# Mutating a nanobody against KhpA

The nanobody covers a mostly helical, largely hydrophobic face of KhpA, an RNA-binding protein from a Deltaproteobacteria bacterium. Leucine, phenylalanine and small residues such as alanine fill this surface, with arginines around its rim.

Target sequence: MQPGNRAIDLLGFIARGLVSRPEEISIEQVEDERGRLLRLKVAPSDLGMVIGREGATATAIRAVLTAATANEINARLDIVD

Starting nanobody: QVQLQESGGGLVQPGGSLRLSCAASGRTFSDNFSSWFRQAPGKEREFVATAFLSKGLTFYADSVQGRFTVSRDNAKNTVYLQMNSLKPEDTAVYYCAILDMNSSGNLELYWGQGTQVTVSS

Backbone model:
Amino acid sequence: MQPGNRAIDLLGFIARGLVSRPEEISIEQVEDERGRLLRLKVAPSDLGMVIGREGATATAIRAVLTAATANEINARLDIVD
Amino acid sequence: QVQLQESGGGLVQPGGSLRLSCAASGRTFSDNFSSWFRQAPGKEREFVATAFLSKGLTFYADSVQGRFTVSRDNAKNTVYLQMNSLKPEDTAVYYCAILDMNSSGNLELYWGQGTQVTVSS
């Protein structure tokens, strides 16, 4: 079982619970020199729900992803419009 | 202040069942993510299950799909993990975690202290 697949699936699950337009969710996995980066795209009207005030929601999402992967991947999360 | 209390762990034979409970206090949860993780001795923490039950959304790790079920009793502010057809590889400390919407409108992650599940003869 690949940790990256679990992280993508979990991120998609969390996003679907938060947003008003789940059909506009997309997740892209990108590799760079620091490891795996997850790019979550949501409808522009949903950005605030996923990021939260001062990024606090995004931080909580990252904490869950880190716990779910036991730090086996450098699960960085970008939220893009 | 949210506090989580886990219970229901114990020793069980392979093929058996256990139901874990995660009781939350400090506020009532109705629309949040309820998650379960586990960690076996000498191994990395592993995701088990998460649910947003008010929206009918559940997600299980492949290793437990079909054997474990997340459920909830809103009257008791308690989340459950029903574990059936238990295997020795399910032996671990199980943690509940709740992503709760705080007073600032942001999600916040809370952890329980863990309950031991041992599947062995």

All structures and changes in binding described here are computational predictions, not experimental observations. Mutations always refer to the binder, and numbering runs sequentially along each chain, not by an antibody scheme.

## F59R+L99I

What happens with arginine at CDR2 position 59 and isoleucine at CDR3 position 99?

Result: The design ranks worse than the starting nanobody, which is retained. Phe59 lies against the target's Asp9, Leu10 and Phe13, and Leu99 against its Ala60 and Val64. The mutant has no reliable binding pose. Either the added charge or the altered branching could disturb these mostly nonpolar contacts.

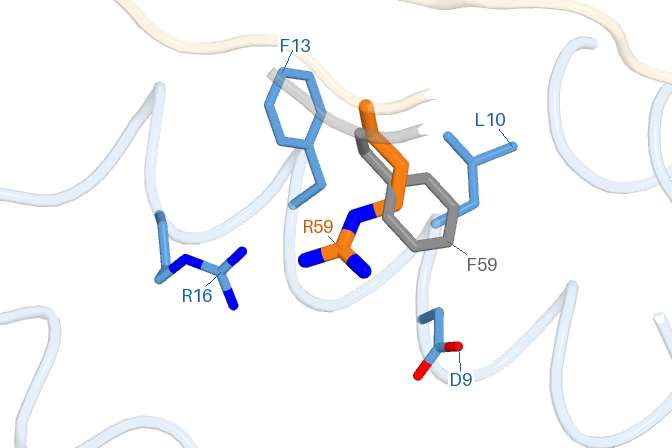
F59R beside the target's Asp9, Leu10, Phe13 and Arg16, with the old side chain gray, the new one orange and target residues blue. Dashes in these pictures mark polar contacts in a single prediction; the description keeps to bonds found in a majority of the models.

## S34D

How does aspartate fare in place of serine in CDR1?

Result: It ranks far better, and S34D is carried forward. Neither side chain makes steady contact with the target, and the binder's Leu99 even loses its contact with the target's Ala60. The contacts do not explain this gain.

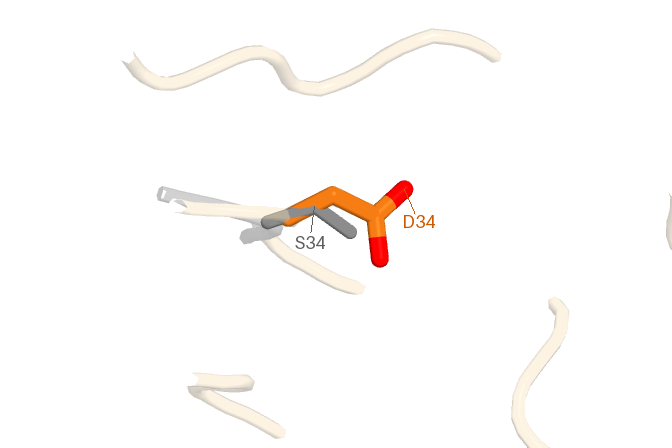
S34D, with no target residue close enough to draw.

## F33E+L109M

What do glutamate in CDR1 and methionine in CDR3 do?

Result: The pair is predicted to be severely damaging and is dropped. Phe33 covers the target's Phe13, Ile14, Gly17 and Leu18, while Leu109 meets its Val64. The mutant cannot be placed with confidence. Burying a carboxylate in that oily patch is probably costly, though the methionine may contribute.

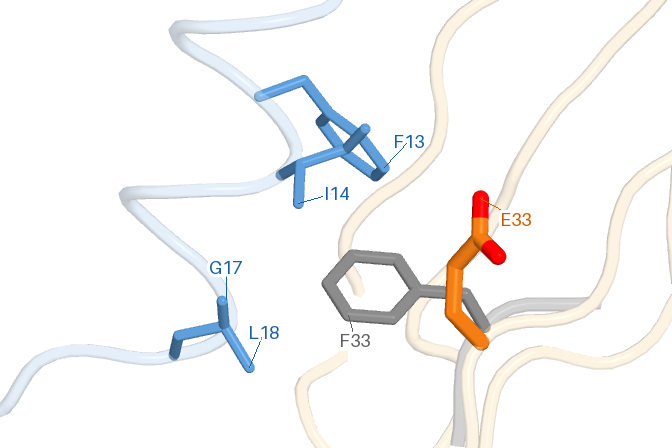
F33E with the target's Phe13, Ile14, Gly17 and Leu18.

## T50I+A51Y

What follows from enlarging two neighbors in CDR2?

Result: The design ranks far below the best design so far and is set aside. Thr50 rests on the target's Phe13, which Ala51 only grazes. With the larger side chains no dependable pose emerges, perhaps because one or both crowd the binder's fold or the interface.

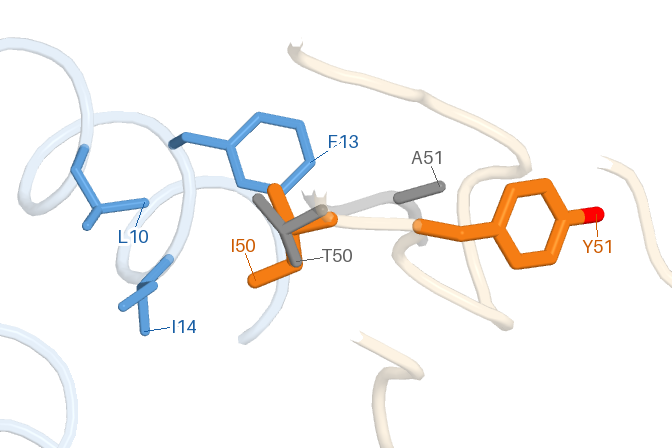
T50I+A51Y laid onto the earlier design's pose, with the target's Leu10, Phe13 and Ile14.

## L57N+L109M

How do asparagine in CDR2 and methionine in CDR3 compare with two leucines?

Result: They underperform badly in silico, so both leucines stay. Leu57 lies along the target's Phe13 and Arg16, and Leu109 on its Val64; the mutant's placement is uncertain. Short, polar asparagine may cover the phenylalanine poorly, but L109M has now appeared in two large setbacks and could be responsible.

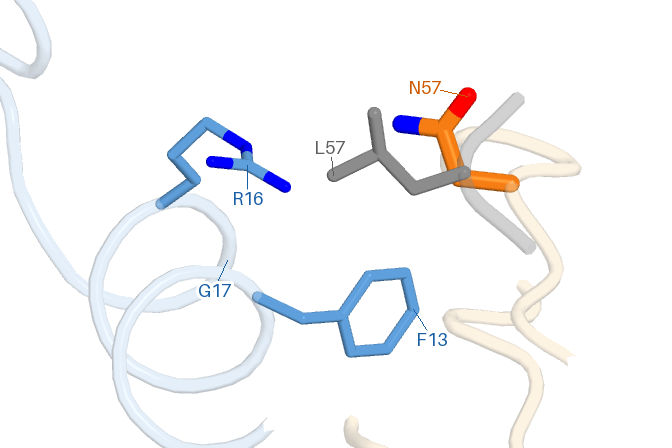
L57N laid onto the earlier design's pose, with the target's Phe13, Arg16 and Gly17.

## F33I+S104E

What about isoleucine at CDR1 position 33 with glutamate at CDR3 position 104?

Result: This design ranks far worse and is not kept. Of the target residues under Phe33, Ile33 reaches only Ile14. Glu104, like the serine, just brushes the target's Arg53.

Nearby, the binder's Lys55 loses its hydrogen bond to the target's Gly17 backbone, and Leu57 loses the target's Arg16. The binder's Thr50 and Phe52 gain contacts with the target's Leu10 and Phe13, respectively. The shrunken coverage suggests that position 33 needs a broad side chain as well as a hydrophobic one.

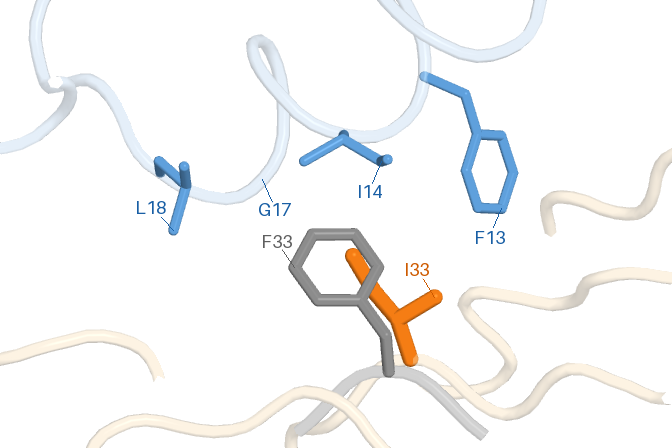
F33I with the target's Phe13, Ile14, Gly17 and Leu18.

## L57M+N106D

How does the design respond to methionine in CDR2 and aspartate in CDR3?

Result: The pair is predicted to be advantageous and joins S34D in the best design so far. Met57 keeps leucine's contacts with the target's Phe13 and Arg16 and adds Gly17. Asp106, like asparagine, sits against the target's Gly52, Arg53 and Ala56 and hydrogen-bonds to the Arg53 backbone. Methionine's reach or a negative charge near arginine could help; this design cannot separate them.

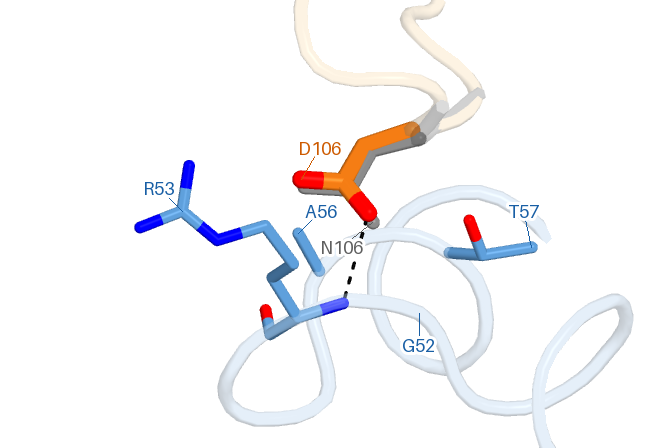
N106D with the target's Gly52, Arg53, Ala56 and Thr57.

## G105D

What does replacing this CDR3 glycine with aspartate do?

Result: It is predicted to be tolerated, ranking about the same, and is not adopted. Both residues only skim the target's Thr57. The binder's Leu107 picks up a contact with the target's Ala60, without evident benefit.

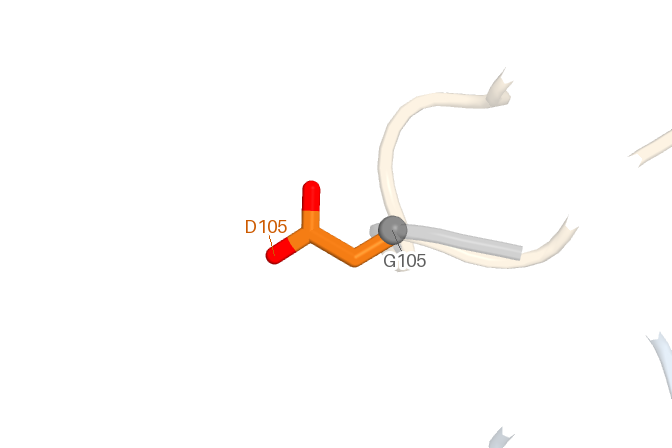
G105D, with no target residue near enough to show.

## G105E

And glutamate at the same position?

Result: The ranking is essentially unchanged, so glycine remains. The longer acid also has only glancing contact with the target's Thr57. Position 105 seems to accept a negative charge without gaining a partner for it.

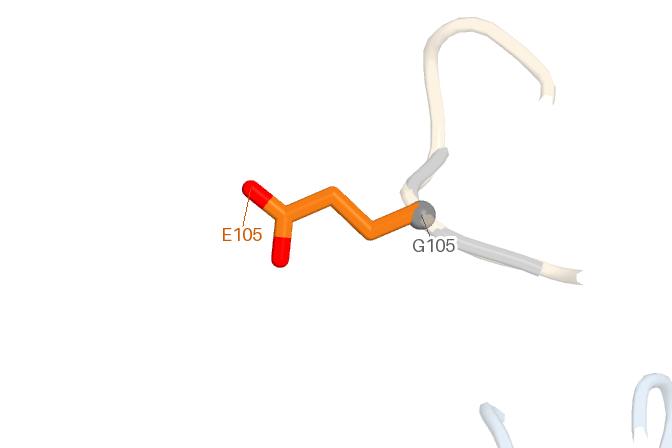
G105E, with no target residue within drawing range.

## A51I+L99Y

What comes of isoleucine in CDR2 together with tyrosine in CDR3?

Result: The design ranks far lower and is discarded. Ala51 hardly meets the target's Phe13, whereas Leu99 nestles against its Ile14 and Val64. No trustworthy pose is found for the mutant. Tyrosine may be too bulky for leucine's space, although enlarging position 51 is also suspect.

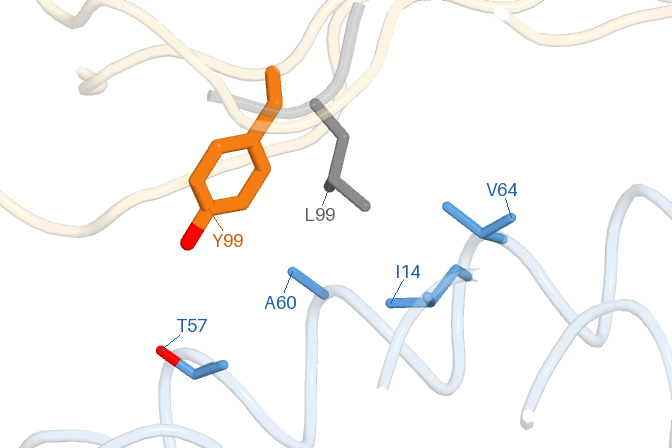
L99Y laid onto the earlier design's pose, with the target's Ile14, Thr57, Ala60 and Val64.

## F52Y+L99Y

How do tyrosines at CDR2 position 52 and CDR3 position 99 fare?

Result: They are predicted to be strongly damaging together, and the design is dropped. Phe52 lies over the target's Gly17, and Leu99 against its Ile14 and Val64. Again the pose is unresolved. Two large losses now share L99Y, pointing toward crowding at position 99.

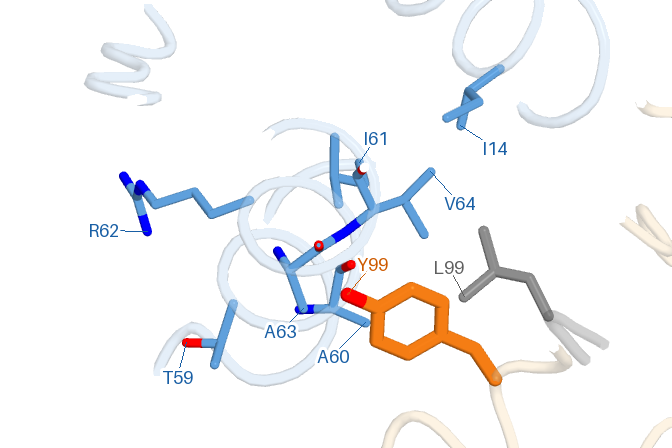
L99Y laid onto the earlier design's pose, with target residues including Ile14, Ala60, Ile61 and Val64.

## F52Y+S104Y

What if the tyrosines go at positions 52 and 104?

Result: This design outperforms the best design so far in silico, and both mutations are carried forward. Tyr52 preserves the ring contact with the target's Gly17, whose lack of a side chain allows a close approach. Tyr104 lies against the target's Arg53, which serine scarcely reached.

Aromatic rings pair well with arginine, a plausible source of the gain, though neither mutation is tested alone. Since Tyr52 is acceptable here, L99Y looks the likelier cause of the preceding loss.

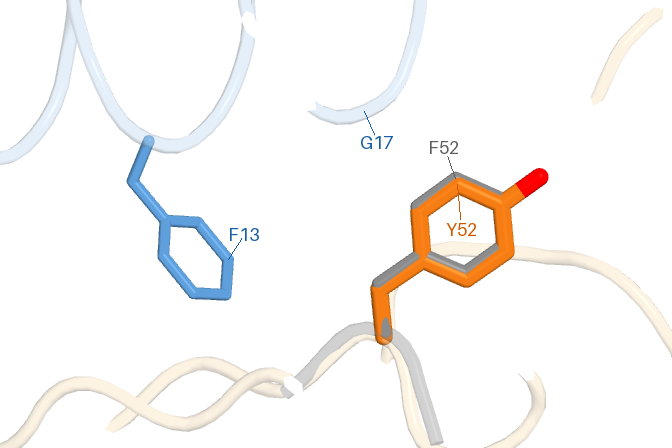
F52Y with the target's Phe13 and Gly17.

## Y52G+F59G

What happens when two CDR2 aromatics become glycines?

Result: The design ranks far worse, and both rings are retained. Tyr52 covers the target's Gly17, and Phe59 its Asp9, Leu10 and Phe13. Without them there is no convincing pose. Glycine removes that contact surface and may also loosen the loop.

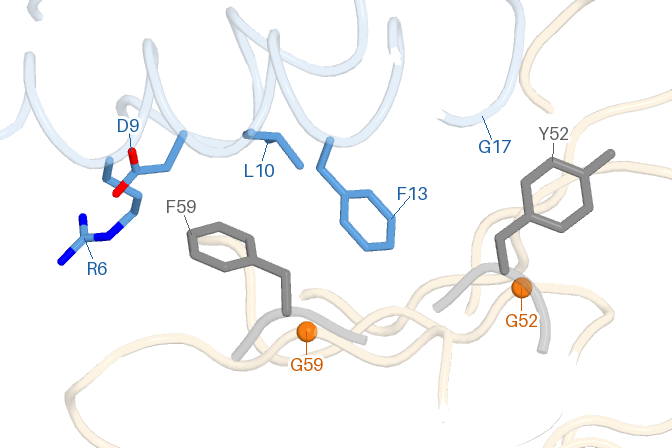
Y52G+F59G laid onto the earlier design's pose, with the target's Arg6, Asp9, Leu10, Phe13 and Gly17.

## Y104E

How does glutamate compare with tyrosine at this CDR3 position?

Result: The two rank about equally, and tyrosine stays. Glu104 still lies against the target's Arg53 and adds a salt bridge to it. Charge pairing may simply substitute for the ring's contribution. This tolerance also suggests that F33I drove the loss in F33I+S104E, although the surrounding sequence differs.

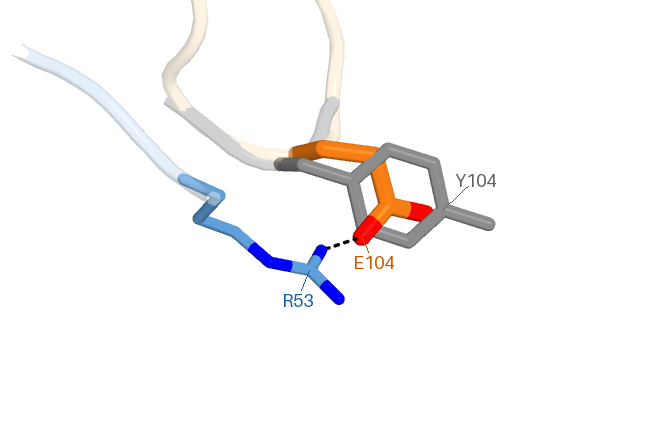
Y104E with the target's Arg53.

## M101R+E108D

What is the effect of arginine and aspartate at these CDR3 positions?

Result: The pair is predicted to be tolerated, with no clear gain, and is not kept. Met101 contacts the target's Leu18 and Met49. Arg101 gives up Leu18 but keeps Met49 and hydrogen-bonds to its backbone, perhaps an even trade. Neither acid at position 108 engages the target steadily.

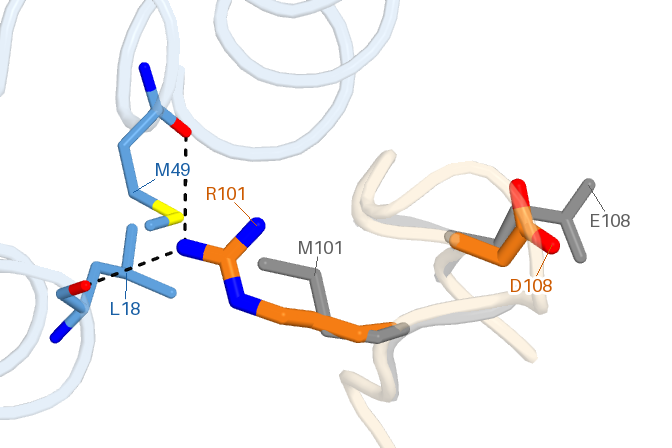
M101R+E108D, with the target's Leu18 and Met49.

## Y52S+L107S

What do serines at CDR2 position 52 and CDR3 position 107 do?

Result: The design underperforms by a wide margin in silico and is set aside. Ser52 loses tyrosine's contact with the target's Gly17 and only grazes its Phe13. Leu107 spans the target's Leu18, Thr57 and Ala60; Ser107 retains only Thr57, still with a hydrogen bond.

The binder's Lys55 loses its bond to the target's Gly17, and Leu99 leaves the target's Val64. The binder's Tyr104 stops resting on the target's Arg53, although its backbone and that of Gly105 now hydrogen-bond to that arginine. These new bonds apparently cannot replace the lost nonpolar surface.

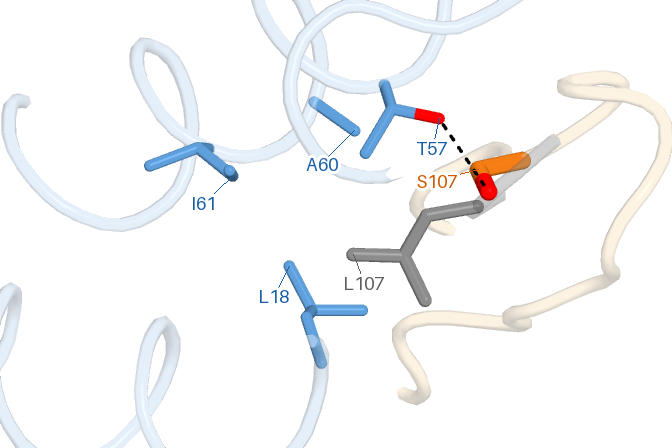
L107S with the target's Leu18, Thr57, Ala60 and Ile61.

## S54P+S103P

How does a proline in each of CDR2 and CDR3 affect the design?

Result: It ranks about level with the best design so far, which is retained. Neither position contacts the target steadily, as serine or proline. The binder's Tyr52 gains the target's Phe13, while Lys55 gains contact with the target's Gly17 and a hydrogen bond to its Arg16 backbone. Both loops seem to accommodate the more rigid residue.

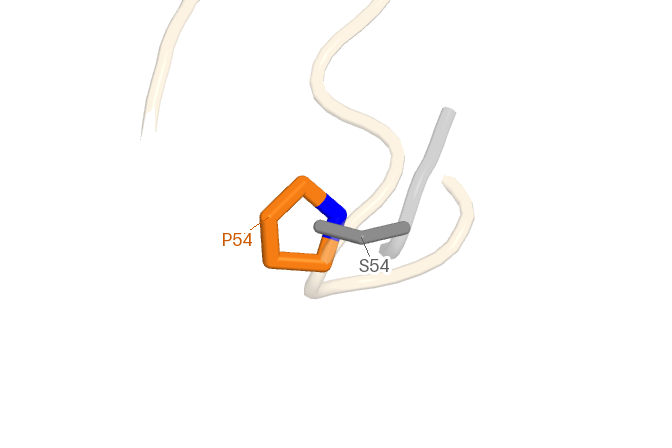
S54P, with no target residue close enough to draw.

## M57W+F59N

What follows from tryptophan and asparagine at these CDR2 positions?

Result: The design ranks far lower and is not adopted. Trp57 keeps the target's Phe13 and Arg16 but loses Gly17. Asn59 keeps Phe13 but gives up the target's Asp9 and Leu10.

The binder's Phe33 also loses the target's Leu18, and Lys55 its bond to the target's Gly17. The binder's Tyr52 and Leu99 gain the target's Phe13 and Ile14, respectively. Extra bulk at 57, reduced coverage at 59, or both may shift the fit.

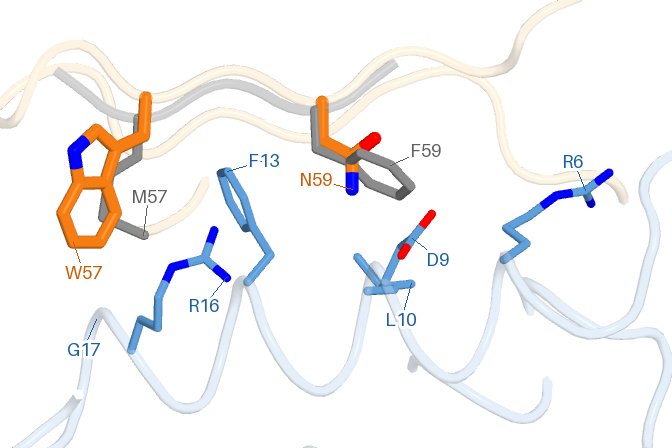
M57W+F59N with the target's Arg6, Asp9, Leu10, Phe13, Arg16 and Gly17.

## What this target wants from a binder

The best design overall carries S34D+F52Y+L57M+S104Y+N106D. It ranks far better than the start, with moderate confidence in its predicted interface.

Final sequence: QVQLQESGGGLVQPGGSLRLSCAASGRTFSDNFDSWFRQAPGKEREFVATAYLSKGMTFYADSVQGRFTVSRDNAKNTVYLQMNSLKPEDTAVYYCAILDMNSYGDLELYWGQGTQVTVSS

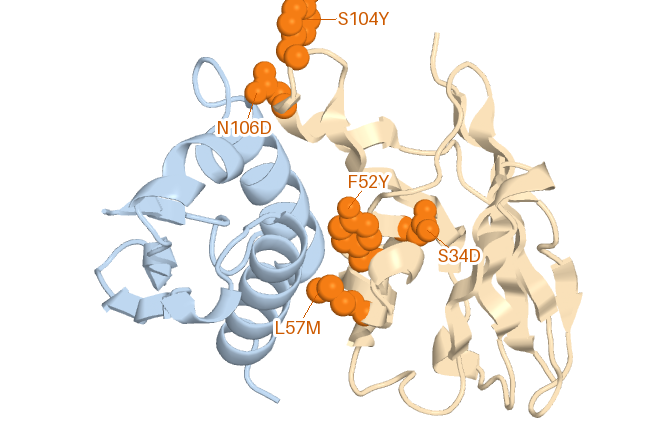
The final complex, with the target pale blue, the binder pale orange and side chains that differ from the start as orange spheres.

The predictions favor broad hydrophobic coverage of the target's helix from Leu10 to Leu18, supplied by aromatics at binder positions 33, 52 and 59 and methionine at 57. Leucines at 99, 107 and 109 cover the target's stretch from Thr57 to Val64. The framework residues Phe37, Phe47 and Trp111 meet the target's Ala67 or Ala68, but remain untested.

Beside the target's Arg53, the predictions favor tyrosine or glutamate at binder position 104 and accept aspartate at 106. Aspartate at 34 brings a large predicted gain without direct contact. Binder positions 54, 101, 103, 105 and 108 tolerate the substitutions tried.

The predictions disfavor shrinking the central hydrophobic side chains, replacing them with small or charged residues, and adding bulk at 51 or 99. These warnings come from paired mutations, so each position's share remains an inference.